Design review of a minibinder against a Nitrospirota Rrf2 family transcriptional regulator

Target, the Rrf2 family regulator: MNKFPIKVTYGIMATIELARQDGSVPLQAKVIAKRQGIPSRFIEQILQHLKQAGIVRSLRGAQGGYTLAQHPSQISLADLVNSMNGSVSEPPLKNLPANGHSESGQVPNALLSSIWQQVQEAEQAVLRVISIQKLAEQYQKLETQRGVMYHI

Starting binder, 86 residues: GPSEIRRALRKADRAVDRAIKRLAKNADKNDPWAWAQLSMIQALKDRLAFIMAMLKFLDDDDEDDDEDDDDRRRRRRRRRRRRRRS

Co-folded model of the target and the binder:
Amino acid sequence: MNKFPIKVTYGIMATIELARQDGSVPLQAKVIAKRQGIPSRFIEQILQHLKQAGIVRSLRGAQGGYTLAQHPSQISLADLVNSMNGSVSEPPLKNLPANGHSESGQVPNALLSSIWQQVQEAEQAVLRVISIQKLAEQYQKLETQRGVMYHI
Amino acid sequence: GPSEIRRALRKADRAVDRAIKRLAKNADKNDPWAWAQLSMIQALKDRLAFIMAMLKFLDDDDEDDDEDDDDRRRRRRRRRRRRRRS
Repeated sequence: MNKFPIKVTYGIMATIELARQDGSVPLQAKVIAKRQGIPSRFIEQILQHLKQAGIVRSLRGAQGGYTLAQHPSQISLADLVNSMNGSVSEPPLKNLPANGHSESGQVPNALLSSIWQQVQEAEQAVLRVISIQKLAEQYQKLETQRGVMYHI
Repeated sequence: GPSEIRRALRKADRAVDRAIKRLAKNADKNDPWAWAQLSMIQALKDRLAFIMAMLKFLDDDDEDDDEDDDDRRRRRRRRRRRRRRS
């Protein structure tokens, strides 16, 4: 179901949590991890990657934590996924087995490169039009449904 | 826009399908290279399906559940047919 690498998935979930209050209220890493079920051993690494990418800011002090660096409507899923190297990419041809080439059934390298590029372009086109605000809204709809259905 | 995204998705999907068809037609099932190519192309097909499902899930114009709309239309047609024929 979820085809992103797990690190990217945790980054998306952390960013959704920060977006709940328009991204302006600082949250501590342990609070983000607890609310989104992110393993505590990963949350600081993930938030540091997001900070390095300019998606989140850190605030010092006793009332500090992390906020979004921009309004959630200004952060695309492409920004997030690309910052964590989660988009599809063509494998390097030099890493393919040299002993495995066969005339039968082989697809030319140019065709393989074209297919990877087309899939990559299609993925990026989708990711660019999905904002973190949109994701947070859809996630909140699911939580509302789950809260009604699961407290029995 | 949405038409550009759908066009890009269809183009990529057709390219993947052509590659699968070519590999399946020409593949020696005992050739490890053919299996590696097929596995890579199948992974791309699965990725496209995931992207398309994600886009569909996030589309707000699907707020009316298609299954609910179909059920309502079917129930309305059945009720009208009963009134007219009974």

The binder laid two helices against the target's helix around A122, reaching the loop containing P97 and V107 at one end, and F4, I130 and Q138 at the other. All structures and effects on binding described here were predicted by computer, and none was measured.

Round 1. A8P+R47Q+L48F altered binder residues that touched target A122 (A8) and V119 (L48), along with R47, which formed a salt bridge with E123, rested on K3 and F4, and hydrogen-bonded to the K3 and G86 backbones. Following these substitutions, predicted binding was weaker. No reliable pose emerged; a helix-disrupting proline, the lost charge or added bulk could each have contributed.

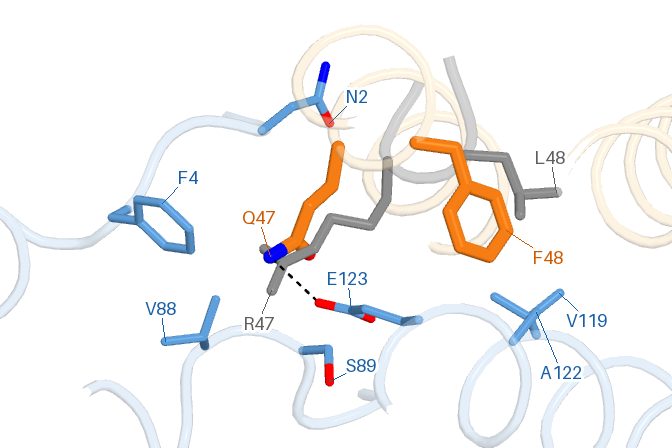
R47Q+L48F near target F4, V119 and E123, with old side chains gray, new ones orange and target residues blue. In every panel, a dashed line is a polar contact in that particular model; the text follows the consensus of the predictions, so the two can differ.

Round 2. R47Q alone replaced the second-helix arginine paired with target E123. Its predicted affinity trailed that of the starting design. The binder could not be placed confidently, probably because neutral glutamine cannot form the salt bridge.

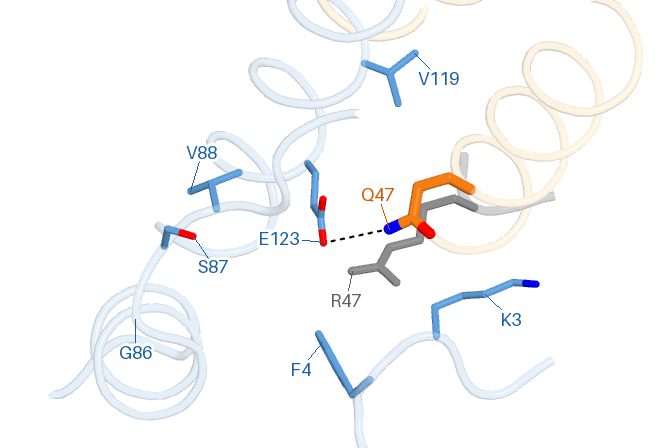
R47Q near target K3, G86 and E123.

Round 3. R47E reversed the charge facing target E123. With this substitution, recognition was expected to deteriorate sharply. No dependable pose was found. Placing an acid beside an acid likely added repulsion to the loss of the bridge.

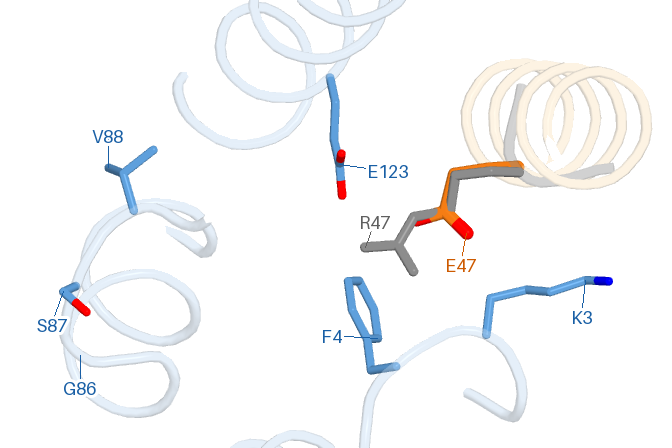
R47E near target F4, G86 and E123.

Round 4. L9S+A19I+R47L changed L9, which lay against target A122 and V126, A19, which grazed I115, and the bridging arginine. The result was a much looser predicted binder than the starting design. Its pose was uncertain. Losing the arginine fitted the earlier rounds, though the other substitutions may have contributed.

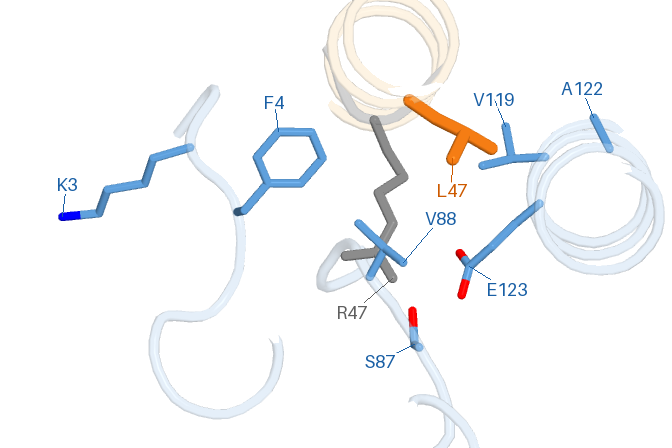
R47L near target F4, V119 and E123.

Round 5. Q37R replaced a second-helix glutamine hydrogen-bonded to the backbone of target V107. Following Q37R, predicted binding was about as strong as before, and the substitution was not kept. The arginine lay against L96 and P108 and hydrogen-bonded to N109, apparently trading one set of loop contacts for an equivalent one.

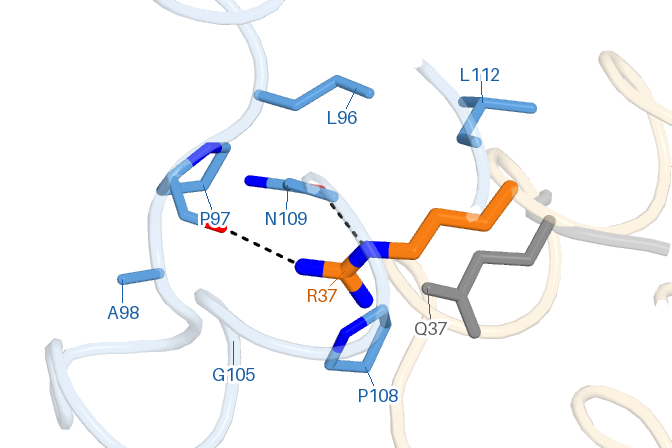
Q37R near target L96, P108 and N109.

Round 6. A53S added a hydroxyl to a second-helix residue with no consistent target contact. Its predicted affinity far exceeded that of the starting design, and it was carried forward. Serine made no lasting contact either. Binder L44 newly touched target I115, but the contacts did not explain so large a gain.

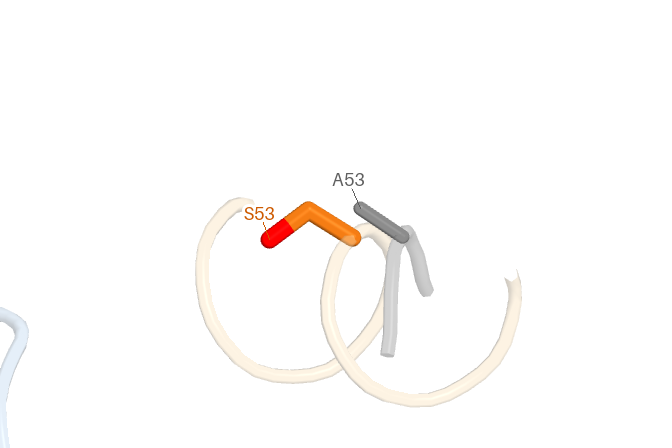
A53S, with no target residue near enough to draw.

Round 7. M54L changed a second-helix methionine resting on target F4 and L77. With this substitution, recognition was expected to improve, and it was kept. Leucine retained F4 and met I130 in place of L77. Its branched, less flexible side chain may have fitted this hydrophobic patch more neatly.

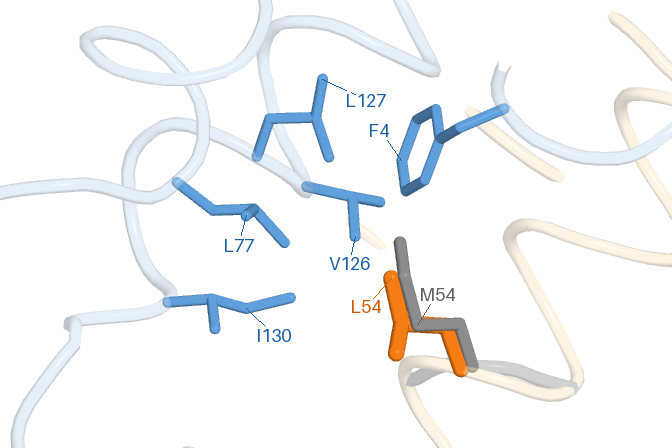
M54L near target F4, L77 and I130.

Round 8. R47K changed the arginine that now touched target F4 and V88, hydrogen-bonded to the G86 backbone and paired with E123. The result was a much looser predicted binder than the best design so far. Lysine kept the salt bridge but lost the other contacts, and binder A8, A12 and L44 each lost some packing. Charge alone seemed insufficient; arginine's longer reach and broad, hydrogen-bonding guanidinium group probably mattered too.

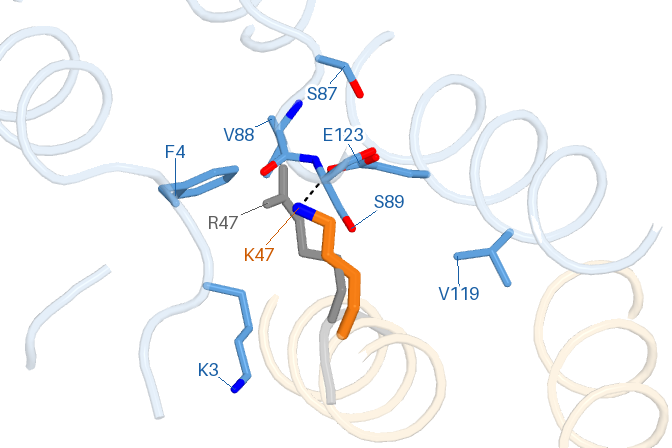
R47K near target F4, V88 and E123.

Round 9. A36K+R47M+L54H altered A36, which brushed target L96, the arginine at E123, and L54, which sat on F4 and I130. Following these substitutions, predicted binding was much weaker. No reliable pose remained. Removing the bridge and putting a polar ring in a hydrophobic patch were both plausible causes.

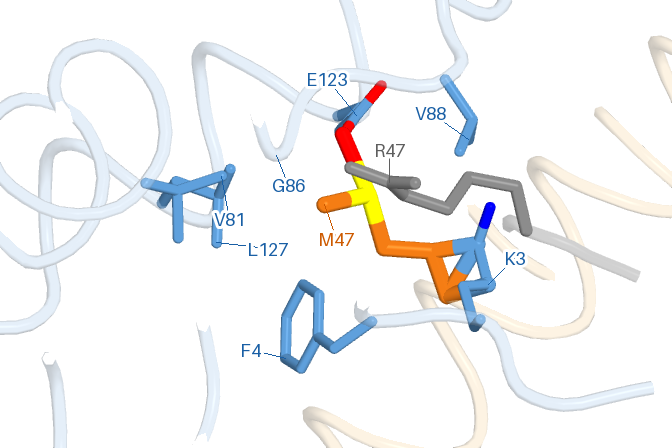
R47M near target F4, G86 and E123.

Round 10. W33V+M40F+L58V spanned the second helix: W33 touched target P97, M40 touched P91, P92 and L96, and L58 touched I130, L135 and Q138. The predicted affinity exceeded that of the best design so far, and all three were kept. V33 met P97 and Q106, F40 lay among P92, L93, L96, L112 and W116, and V58 met V129 and I130, while binder F57 gained I130 and L135. An aromatic ring filling a hydrophobic pocket was a plausible reason, but no substitution was tested alone.

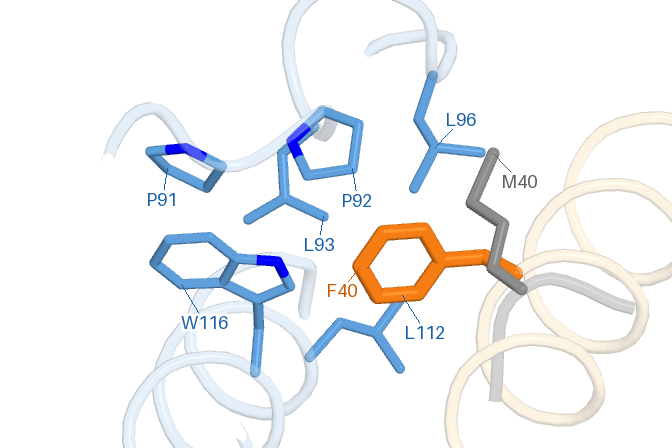
M40F near target L93, L96, L112 and W116.

Round 11. A15E changed a first-helix alanine that only skimmed target I115 and Q118. With this substitution, recognition was expected to continue essentially unaltered, and it was set aside. Glutamate leaned on I115 without forming a polar bond, which apparently added little.

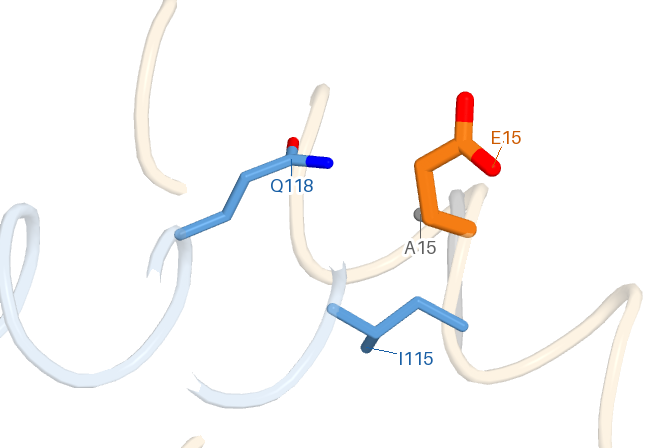
A15E near target I115 and Q118.

Round 12. A36D+Q37V+R47N altered A36, against target P97; Q37, which touched Q106, V107 and L112 and hydrogen-bonded to N109 and the V107 backbone; and R47, bonded to E123 and the M1 and K3 backbones. The result was a much looser predicted binder than the best design so far. The pose shifted: D36 only grazed N95, V37 kept V107 and L112 without hydrogen bonds, and N47 hardly reached E123. The lost polar anchors probably mattered, in unknown proportions.

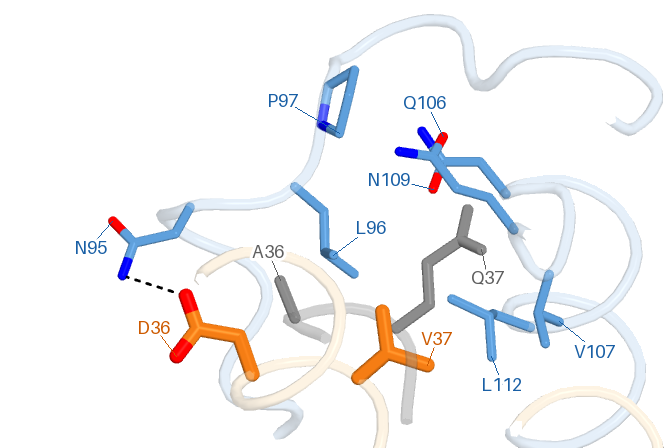
A36D+Q37V near target N95, P97, V107 and N109.

Round 13. D28R reversed a charge in the loop between the binder's helices, where aspartate brushed target S104. Following D28R, predicted binding was about as strong as before, and it was not kept. Arginine found no regular partner, suggesting that this position lay outside the working interface.

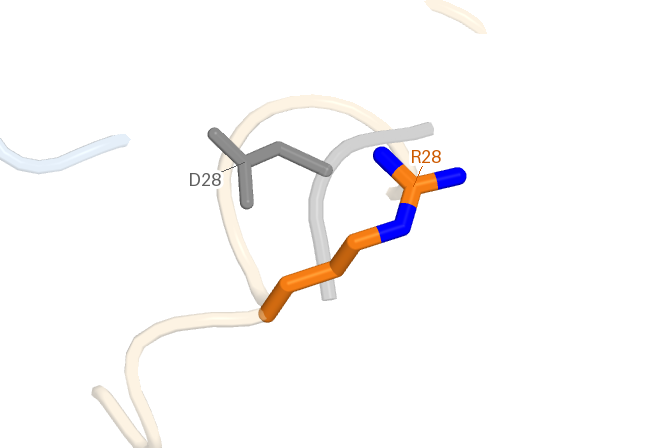
D28R, with the old binder laid onto the new pose and no target residue near enough to draw.

Round 14. P2Y+A12I+A15E+I41L changed P2, which had no stable contact, A12 on target Q118 and V119, A15 near I115 and Q118, and I41 on L112 and I115. The predicted affinity exceeded that of the best design so far, and all four were kept. Y2 reached V129, I12 rested on Q118, E15 hydrogen-bonded to Q118, and L41 retained L112. Since A15E alone had made little difference, the gain probably depended on the other substitutions or on the combination.

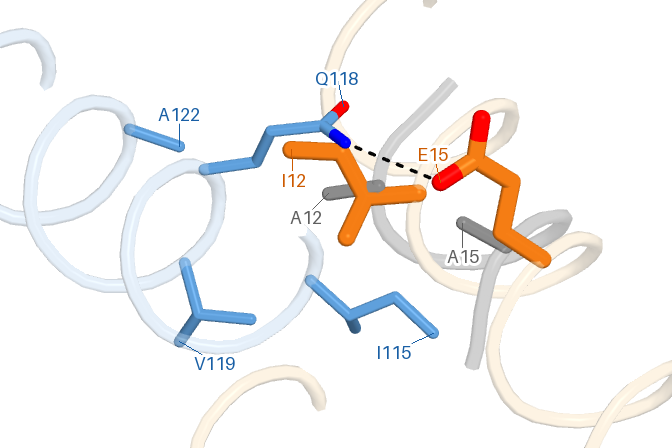
A12I+A15E near target I115, Q118 and V119.

Round 15. R22K+F40N+R47S+L54R replaced R22, which skimmed the target loop around V107; F40, against P91, N95, L96 and W116; R47, touching E90 and paired with E123; and L54, on F4. With these substitutions, recognition was expected to deteriorate sharply. No trustworthy pose resulted, plausibly because the bridge was removed and two hydrophobic patches received polar side chains.

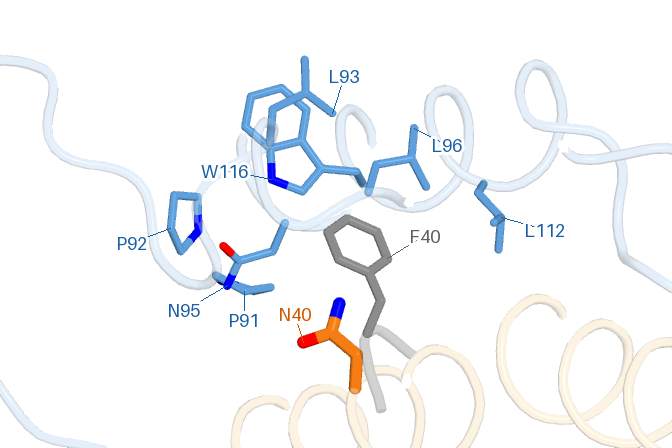
F40N near target P91, L96 and W116, with the variant laid onto the earlier design's pose.

Round 16. I12V+A36F+R47K+L54P changed the binder residues touching target Q118, P97, E90 and E123, and F4, in that order. The result was a much looser predicted binder than the best design so far. V12 kept Q118, F36 spread over N95, L96 and P97, K47 bridged to E123 and hydrogen-bonded to Q120, and P54 met I130 instead of F4. These contacts did not explain the loss, but lysine had already fared badly alone, and proline may have strained the helix.

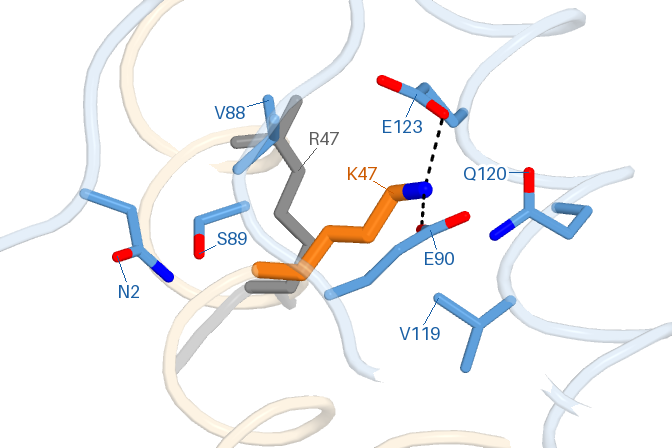
R47K near target V88, Q120 and E123.

The best design overall came from round 14 and was predicted to bind far more strongly than the start. It carried P2Y+A12I+A15E+W33V+M40F+I41L+A53S+M54L+L58V, and its modelled interface was confident.

Final binder: GYSEIRRALRKIDREVDRAIKRLAKNADKNDPVAWAQLSFLQALKDRLAFIMSLLKFVDDDDEDDDEDDDDRRRRRRRRRRRRRRS

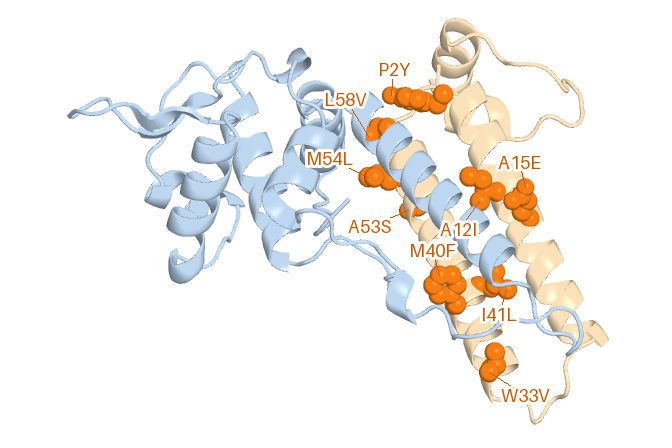
The final complex, with the target pale blue, the binder pale orange and side chains that differ from the start as orange spheres.

Against this target, the predictions favored arginine at binder position 47, paired with target E123; every variant lacking it fared worse, even with lysine. They favored hydrophobic packing around it, with leucine over methionine at 54, against target F4. The best design also placed binder F40 against target L96 and W116, L44 and L48 on V119, I51 and L55 on V126, and F57 on L135 and L142, although these were not tested individually. At binder position 37, glutamine and arginine, both able to hydrogen-bond to the target, did about equally well. Serine at 53 was strongly favored for reasons the contacts left unexplained, while charge changes at 15 or 28 alone did little. The predictions argued above all against replacing R47. Helix prolines and polar residues at 40 or 54 also looked best avoided, though they were only ever tried alongside its loss.